Substitutions in a minibinder against a bacterial histone deacetylase domain-containing protein

The target was a histone deacetylase domain-containing protein from bacteria.

Target sequence: MRRIGFPWSEHLLTRTLHSVAGTELAARKAFEHGIALHISGGYHHAHQDFGSGYCIFNDLVFSARRMINQGLADKVLIIDCDVHQGDGTATMTVGDANIISCSIHCRQNFPARKADSHYDIELEKDAGDDEYLSTLEQILPLLILTHRPDLILYDAGVDVHAEDELGLLQLSLEGIFRRDMSVLRHARDAAIPIACVTGGGYCKDPLQLTLRHSQLFHAAAMLYR

Starting binder sequence: MTLREKRVATLRETAEKLMKIADKYGDGGARFLALVLLQFAKMSEETGVIFKVFEEYIDVTIE

Predicted structure:
Amino acid sequence: MRRIGFPWSEHLLTRTLHSVAGTELAARKAFEHGIALHISGGYHHAHQDFGSGYCIFNDLVFSARRMINQGLADKVLIIDCDVHQGDGTATMTVGDANIISCSIHCRQNFPARKADSHYDIELEKDAGDDEYLSTLEQILPLLILTHRPDLILYDAGVDVHAEDELGLLQLSLEGIFRRDMSVLRHARDAAIPIACVTGGGYCKDPLQLTLRHSQLFHAAAMLYR
Amino acid sequence: MTLREKRVATLRETAEKLMKIADKYGDGGARFLALVLLQFAKMSEETGVIFKVFEEYIDVTIE
């Protein structure tokens, strides 16, 4: 019997559940503070597990369902800006009138076989800052106006960066900052609580990875005092 | 000490603990978290914004 899977599986499960709990706390704190940020640091690979208990490993859908079941929210909008389609989120929310999924992703990135979100916004390989932001700025006000959510869950993945090891989009650091400013500004201006997760990003240099993720923090600091 | 100064000290102390864990165990996740918390401390000093960290999950709110 291979022992390597036993201890790693227990650590993976514990870290995933801890990160899911952190996203739920962020959703709860967003109602109190307007914004909350869950930092899912070294758990990036553990969040992609597709095994038994799949629904509890999708922290955004799980947290949305928790907020609805506990009566804190009636309608939740999930804005997923990770470069990869949030196909698990799409599958888990199909037919749901209270959890609206929007995925903004690169068509050529994994998964090759796309799921159907409520809104799938596909960008082509090599799309840069201006194309990304133009698309996002057209869509955000329509989503908010159409669905009038009382909570937004935002995946601020930085795998959209031009130098990301996996992503095929070409956003700069400034492009990521402008993206995060756009999402947060629309939520704040509509007085909708927003909980953010740092999401995916693949870079060998931890200082560069931190710099890319920090664009969300700069946007939050600028907009929320 | 002001509230901002207290919160910055907490961010830096938490980052220092995480960096020691990262060094001792080779834990890249702990190193990333430490670097993020240092960014929050730096931003607070530069902007005056007050960040509160919830250490159990590493969630951050603005006060």

All structures and binding outcomes described here were computed predictions, and none was measured experimentally.

1. Substitution of binder Tyr57 to Gln was predicted to destabilize the complex greatly relative to the starting design, which remained the incumbent. From a binder loop, the tyrosine had rested against His18, Ala21, Gly22 and Leu25 on a target helix. The variant could not be placed reliably. Small alanine and glycine residues leave a flat patch that suits an aromatic ring, and a flexible, polar glutamine probably covered it poorly.

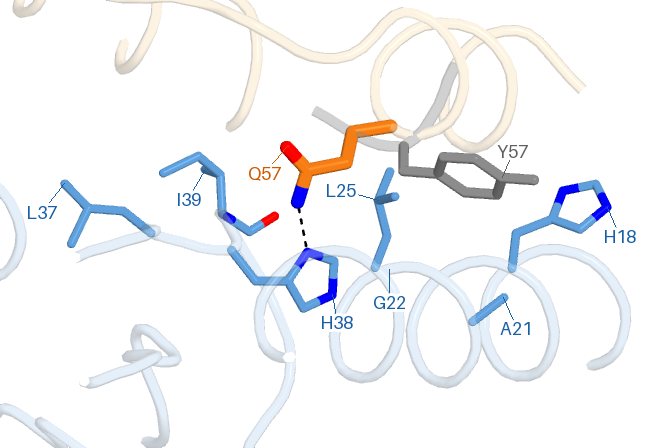
Binder Tyr57 to Gln, with the old side chain in gray, the new one in orange and target residues, including His18, Ala21, Gly22 and Leu25, in blue. Each close-up shows one of several predicted models, with close polar atoms joined by dashes; the text counts only contacts that most of the models share.

2. Together, Met43 to Ala, Tyr57 to Trp and Asp59 to Phe were predicted to destabilize the complex severely. In the incumbent, Met43 on binder helix 2 touched target Phe217 and His218. Asp59 on binder strand 2 lay against target Gly22, Leu25, Ala26 and His38, hydrogen bonding to His38 and the Ala26 backbone. Alanine may have left a gap while the larger rings crowded the helical patch, but no dependable model emerged and the effects could not be separated.

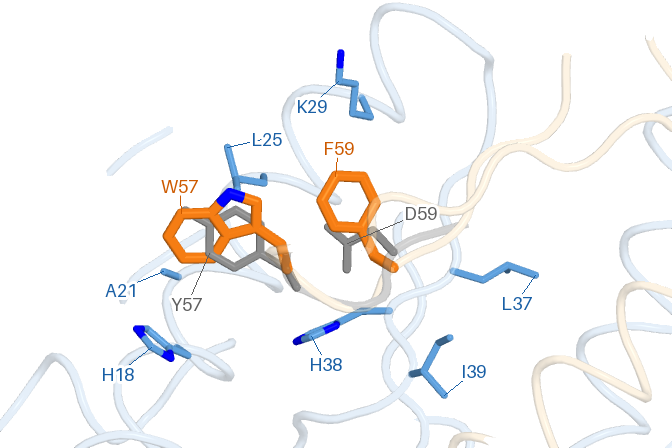
Binder Asp59 to Phe and Tyr57 to Trp, with target residues including His18, Leu25 and His38.

3. A large destabilization was predicted for Thr61 to Trp. The threonine, on binder strand 2, had fitted against target Lys29, His33 and Ala36, whereas the variant's binding mode was uncertain. Threonine is compact and favors strands, and an indole ring may have been too large for this site.

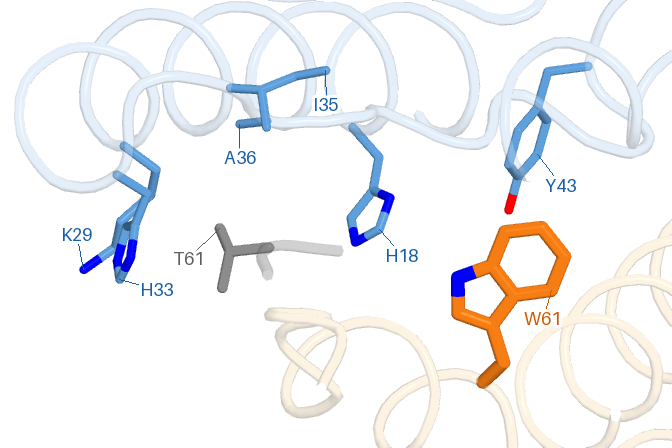
Binder Thr61 to Trp, overlaid on the incumbent's pose near target Lys29, His33, Ile35 and Ala36.

4. Thr61 to Glu was also predicted to destabilize the complex greatly. Although target Lys29 offered a possible charge partner, no reliable arrangement was found. Taken with the tryptophan result, this suggested that the site preferred a short, β-branched side chain.

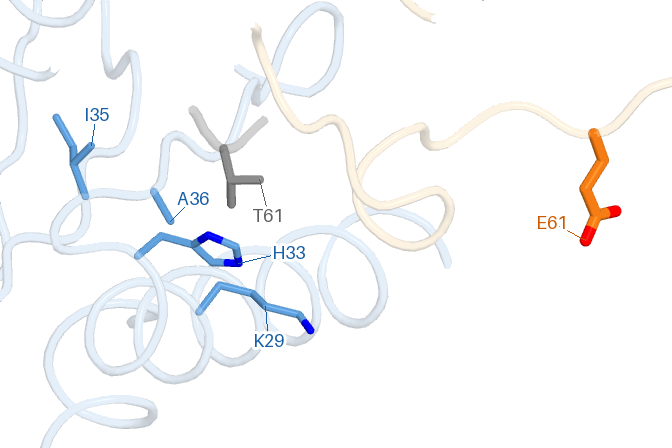
Binder Thr61 to Glu, overlaid on the incumbent's pose near target Lys29, His33, Ile35 and Ala36.

5. Met43 to Ile was predicted to stabilize the complex, and this design became the incumbent. Isoleucine kept the contacts with target Phe217 and His218, while binder Arg31 gained one with target Pro206. A less flexible hydrophobic side chain may have covered the same surface at a lower cost in conformational freedom.

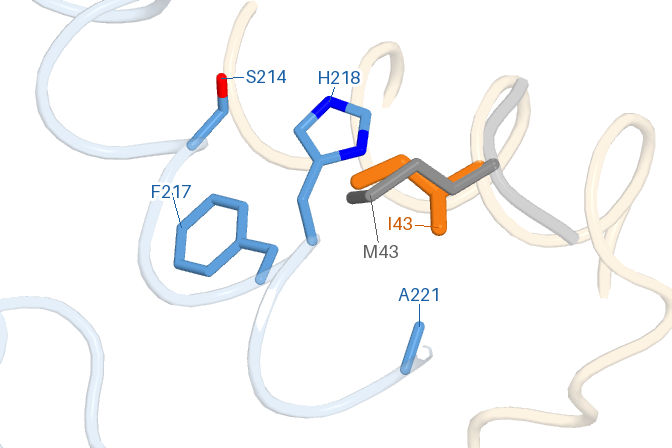
Binder Met43 to Ile, with target Ser214, Phe217, His218 and Ala221.

6. The pair Leu33 to Ala and Asp59 to Val was predicted to stabilize the complex and was carried forward. Binder position 33, in helix 2, only grazed target Ile39 before and after. Val59 gave up the aspartate's hydrogen bonds but still met target Gly22, Leu25, Ala26 and His38. Binder Phe32 gained contact with target Ile39, while binder Arg31 and Gln39 lost target Pro206 and Ser214, respectively. Removing a partly buried charge plausibly helped, although neither substitution was tested alone.

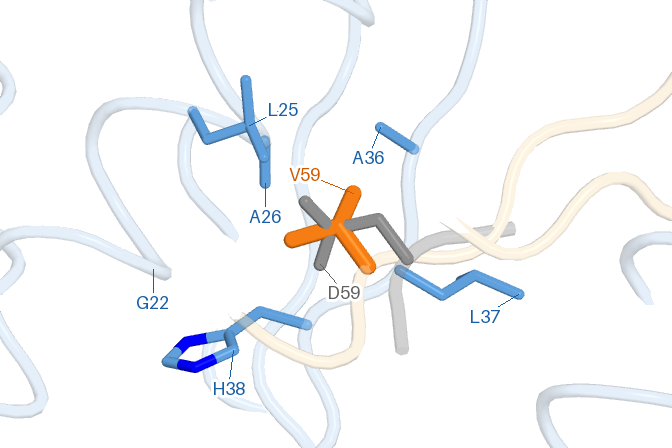
Binder Asp59 to Val, with target residues including Gly22, Leu25, Ala26 and His38.

7. Gln39 to Glu left predicted stability essentially unchanged and was not retained. The glutamine, on binder helix 2, had only brushed target Thr210 and Ser214. Glutamate settled more firmly against Ser214, but its charge found no evident partner.

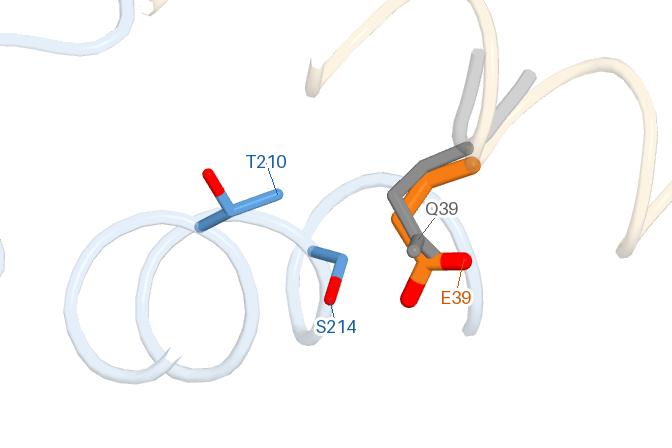
Binder Gln39 to Glu, with target Thr210 and Ser214.

8. Phe54 to Asp, in binder strand 1, was predicted to stabilize the complex and gave the new incumbent. The phenylalanine had touched target Leu25 and Lys29, whereas aspartate kept only Leu25. No salt bridge to Lys29 appeared in this model, so the contacts did not explain the gain.

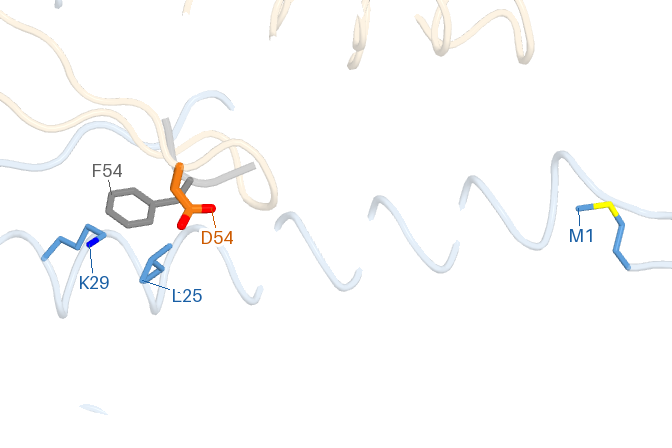
Binder Phe54 to Asp, with target Met1, Leu25 and Lys29.

9. Changing Ile62 to Phe was predicted to destabilize the complex. Near the binder's C terminus, isoleucine had lain against target Ala220 and Tyr224. Phenylalanine also reached target Ile35, Ala221 and Arg225 and made a backbone hydrogen bond to His33, but binder Val49 lost its hold on target Ala221. The larger ring may have won its wider footprint by disturbing neighboring packing.

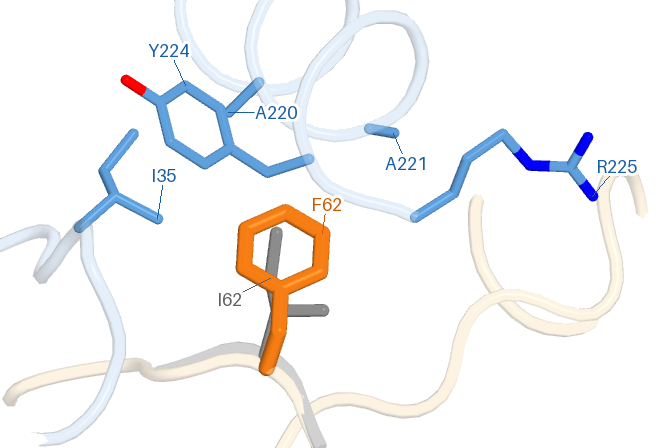
Binder Ile62 to Phe, with target Ile35, Ala220, Ala221, Tyr224 and Arg225.

10. No appreciable change in stability was predicted for Glu56 to Gln, and the incumbent stood. The glutamate, in a binder loop, had leaned on target His18 and hydrogen bonded to it, whereas glutamine made only glancing contact. That interaction therefore seemed to contribute little.

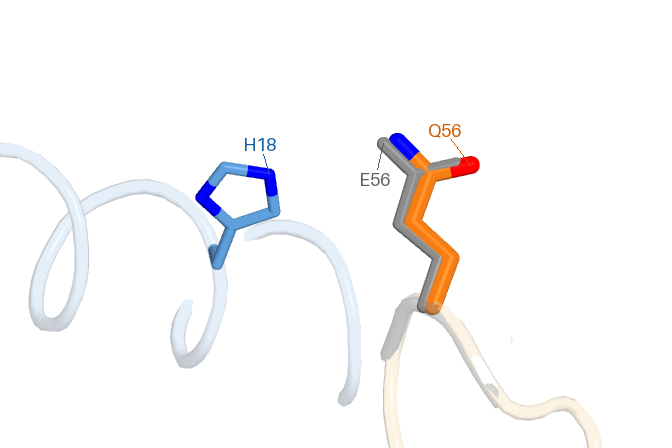
Binder Glu56 to Gln, with target His18.

11. A design combining Val36 to Ser, Phe40 to Leu and Tyr57 to Phe was predicted to stabilize the complex and became the incumbent. On binder helix 2, both smaller residues kept target Phe217 but released Ile39, and position 40 also released target Leu37. Binder Phe57 covered the same helical patch as tyrosine, without the backbone hydrogen bond to target His38. Binder Phe32 exchanged target Leu209 for Ser40. Smaller side chains may have let the helix seat better, but no single substitution could be credited.

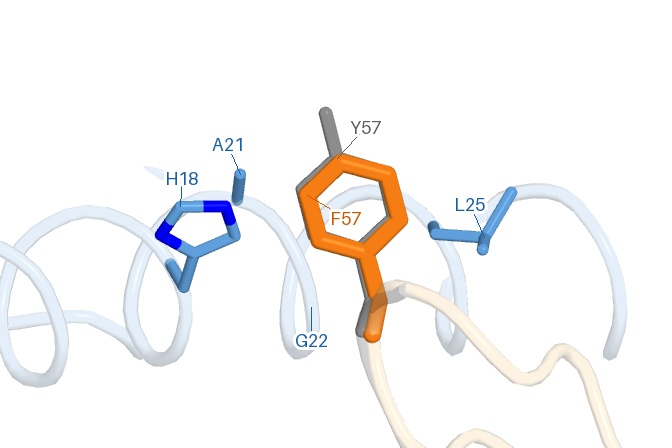
Binder Tyr57 to Phe, with target His18, Ala21, Gly22 and Leu25.

12. Asp27 to Gln, Phe32 to Asn and Thr61 to Leu were jointly predicted to destabilize the complex. Binder loop residue Asp27 had formed a hydrogen bond to target His11 and a salt bridge with Arg15, and glutamine made no lasting contact. Binder Phe32 had nestled among target Ile39, Ser40, Gly41, Thr198, Thr210 and His213, whereas asparagine merely skimmed Pro206, Leu209 and Thr210. The binder shifted, bringing its Leu61 onto target Ala220 and Tyr224 and taking its Phe57 off target His18. Any of the substitutions could have contributed.

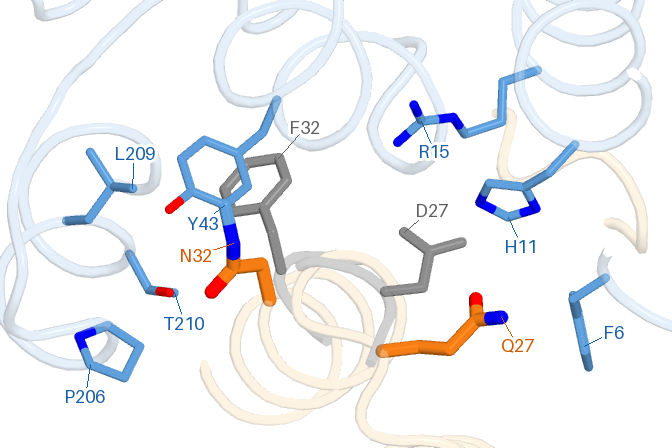
Binder Phe32 to Asn and Asp27 to Gln, with target residues including His11, Arg15, Pro206 and Thr210.

13. With Phe32 to Tyr and Ile58 to Tyr, the complex was predicted to be about as stable as before, and neither was kept. Binder Tyr32 retained only a light touch on target Thr210. On binder strand 2, Tyr58 lost side-chain packing against target Ile39 but preserved the hydrogen bond between their backbones, which does not require a particular side chain. The contacts did not explain why the loss at position 32 was tolerated.

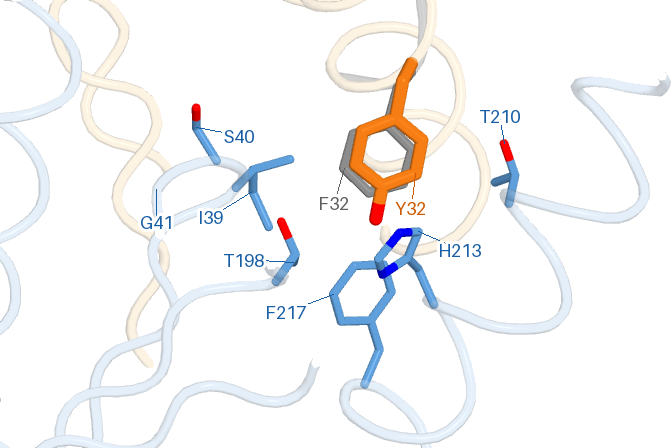
Binder Phe32 to Tyr, with target residues including Ile39, Gly41, Thr210 and His213.

14. Gly29 to Glu, Phe57 to Tyr and Val59 to Ile had a neutral predicted effect, leaving the incumbent in place. Glu29, on binder helix 2, formed a salt bridge with target Arg15, while binder Tyr57 and Ile59 kept their predecessors' packing partners. Binder Asp54 gained target Lys29, but target His11 lost its contact with binder Tyr25 and its hydrogen bond with binder Asp27. These gains and losses may have offset one another.

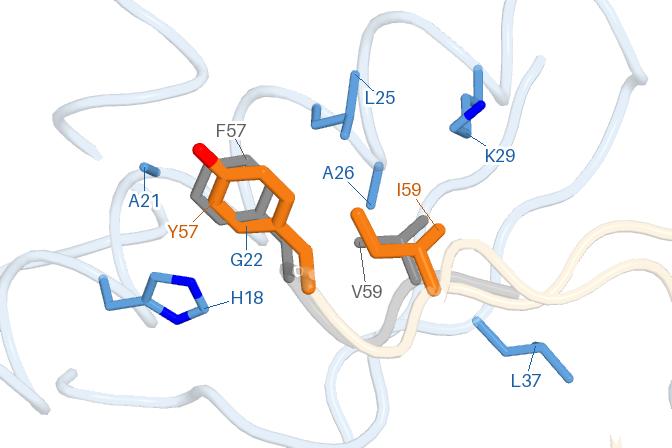
Binder Val59 to Ile and Phe57 to Tyr, with target residues including His18, Gly22, Leu25 and Ala26.

15. Gly29 to Glu, Ser36 to Phe and Phe57 to Tyr were predicted to destabilize the complex greatly. Binder Glu29 again paired with target Arg15, and Tyr57 occupied its usual patch. Binder Phe36 left target Phe217 for Ile39, Thr210, His213 and Ser214, while binder Phe32 lost target Ser40, Gly41 and Thr198. Because the other two substitutions had been tolerated in design 14, the likeliest cause was the bulk of Phe36 intruding on the site used by Phe32.

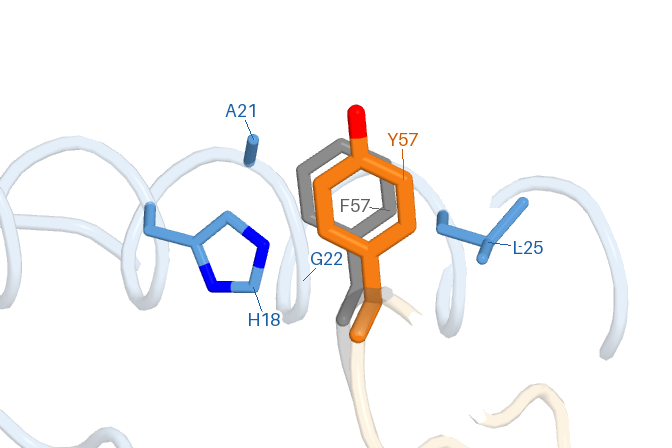
Binder Phe57 to Tyr, with target His18, Ala21, Gly22 and Leu25.

16. Leu40 to Val with Val59 to Gln was predicted neither to stabilize nor to destabilize the complex appreciably, and was not adopted. Binder Val40 still reached target Phe217. Binder Gln59 hydrogen bonded to target His38 and the backbones of Gly22 and Ala26. Elsewhere, binder Asp54 traded target Leu25 for a salt bridge with Lys29, and binder Phe32 lost target Ser40 and Gly41. Position 59 thus appeared to accept a neutral polar residue with hydrogen-bonding partners.

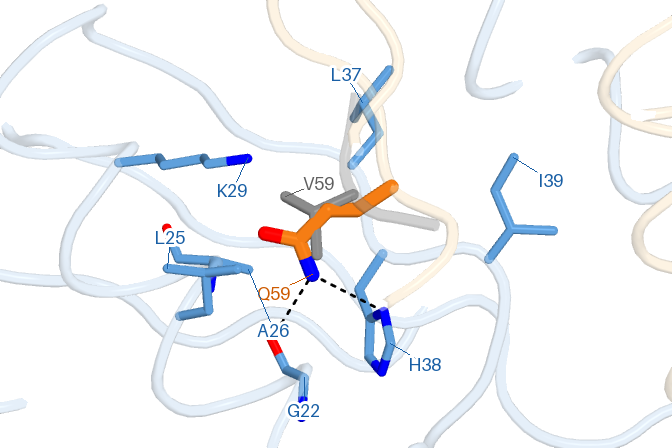
Binder Val59 to Gln, with target residues including Gly22, Leu25, Ala26 and His38.

17. Glu56 to Gln and Ile58 to Met made little difference to predicted stability, so the incumbent was retained. Binder position 56 stayed at the margin of target His18. Like tyrosine before it, binder Met58 lost packing against target Ile39 but kept the backbone hydrogen bond, suggesting that strand pairing mattered more here than the side chain.

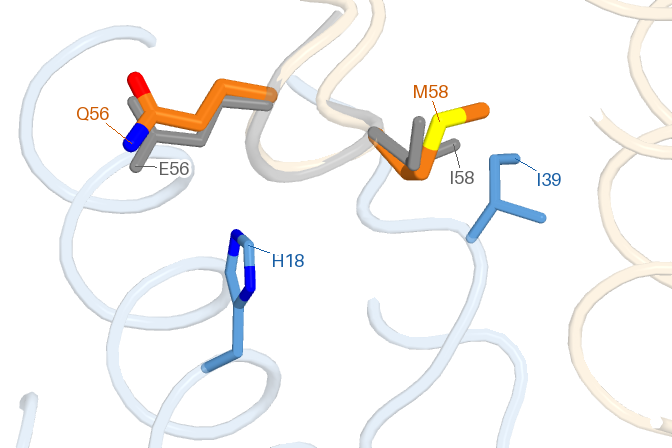
Binder Ile58 to Met and Glu56 to Gln, with target His18 and Ile39.

The best design overall was design 11, which carried Leu33 to Ala, Val36 to Ser, Phe40 to Leu, Met43 to Ile, Phe54 to Asp, Tyr57 to Phe and Asp59 to Val. Together these were predicted to stabilize the complex greatly relative to the start, and the interface was modelled with confidence.

Final binder sequence: MTLREKRVATLRETAEKLMKIADKYGDGGARFAALSLLQLAKISEETGVIFKVDEEFIVVTIE

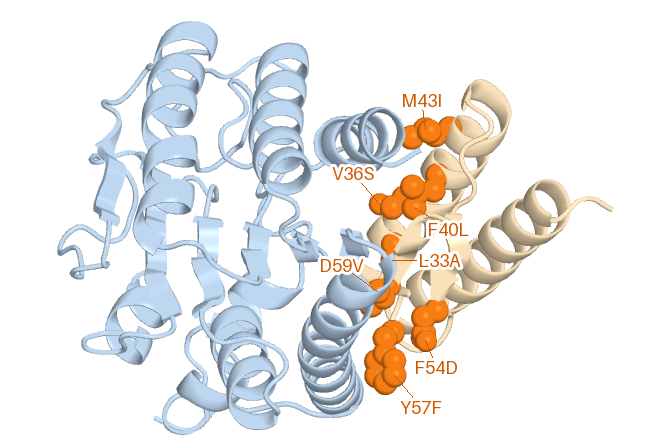
The final complex, with the target in pale blue, the binder in pale orange and side chains that differ from the start as orange spheres.

The predictions favored a binder that gripped this target with both a strand and a helix. Binder positions 58 and 60 paired through their backbones with target Ile39 and Leu37. Around them, the preferred residues were Phe or Tyr at 57, over target Ala21 and Gly22; an uncharged, moderately sized residue at 59 (Val, with Ile and Gln tolerated in combinations); Thr at 61; and Ile at 62. On the binder helix, the favored arrangement surrounded target Phe217 with a small residue at 36, an aliphatic one at 40 and Ile at 43. Asp was preferred to Phe at binder position 54. The best design also kept binder Asp27 beside target His11 and Arg15, and binder Phe32 and Leu35 against target Thr210, although their separate contributions were not established. The predictions argued against Gln at 57, Trp or Glu at 61, Phe at 62 and probably a bulky ring at 36, and they did not reliably reward added contacts or salt bridges.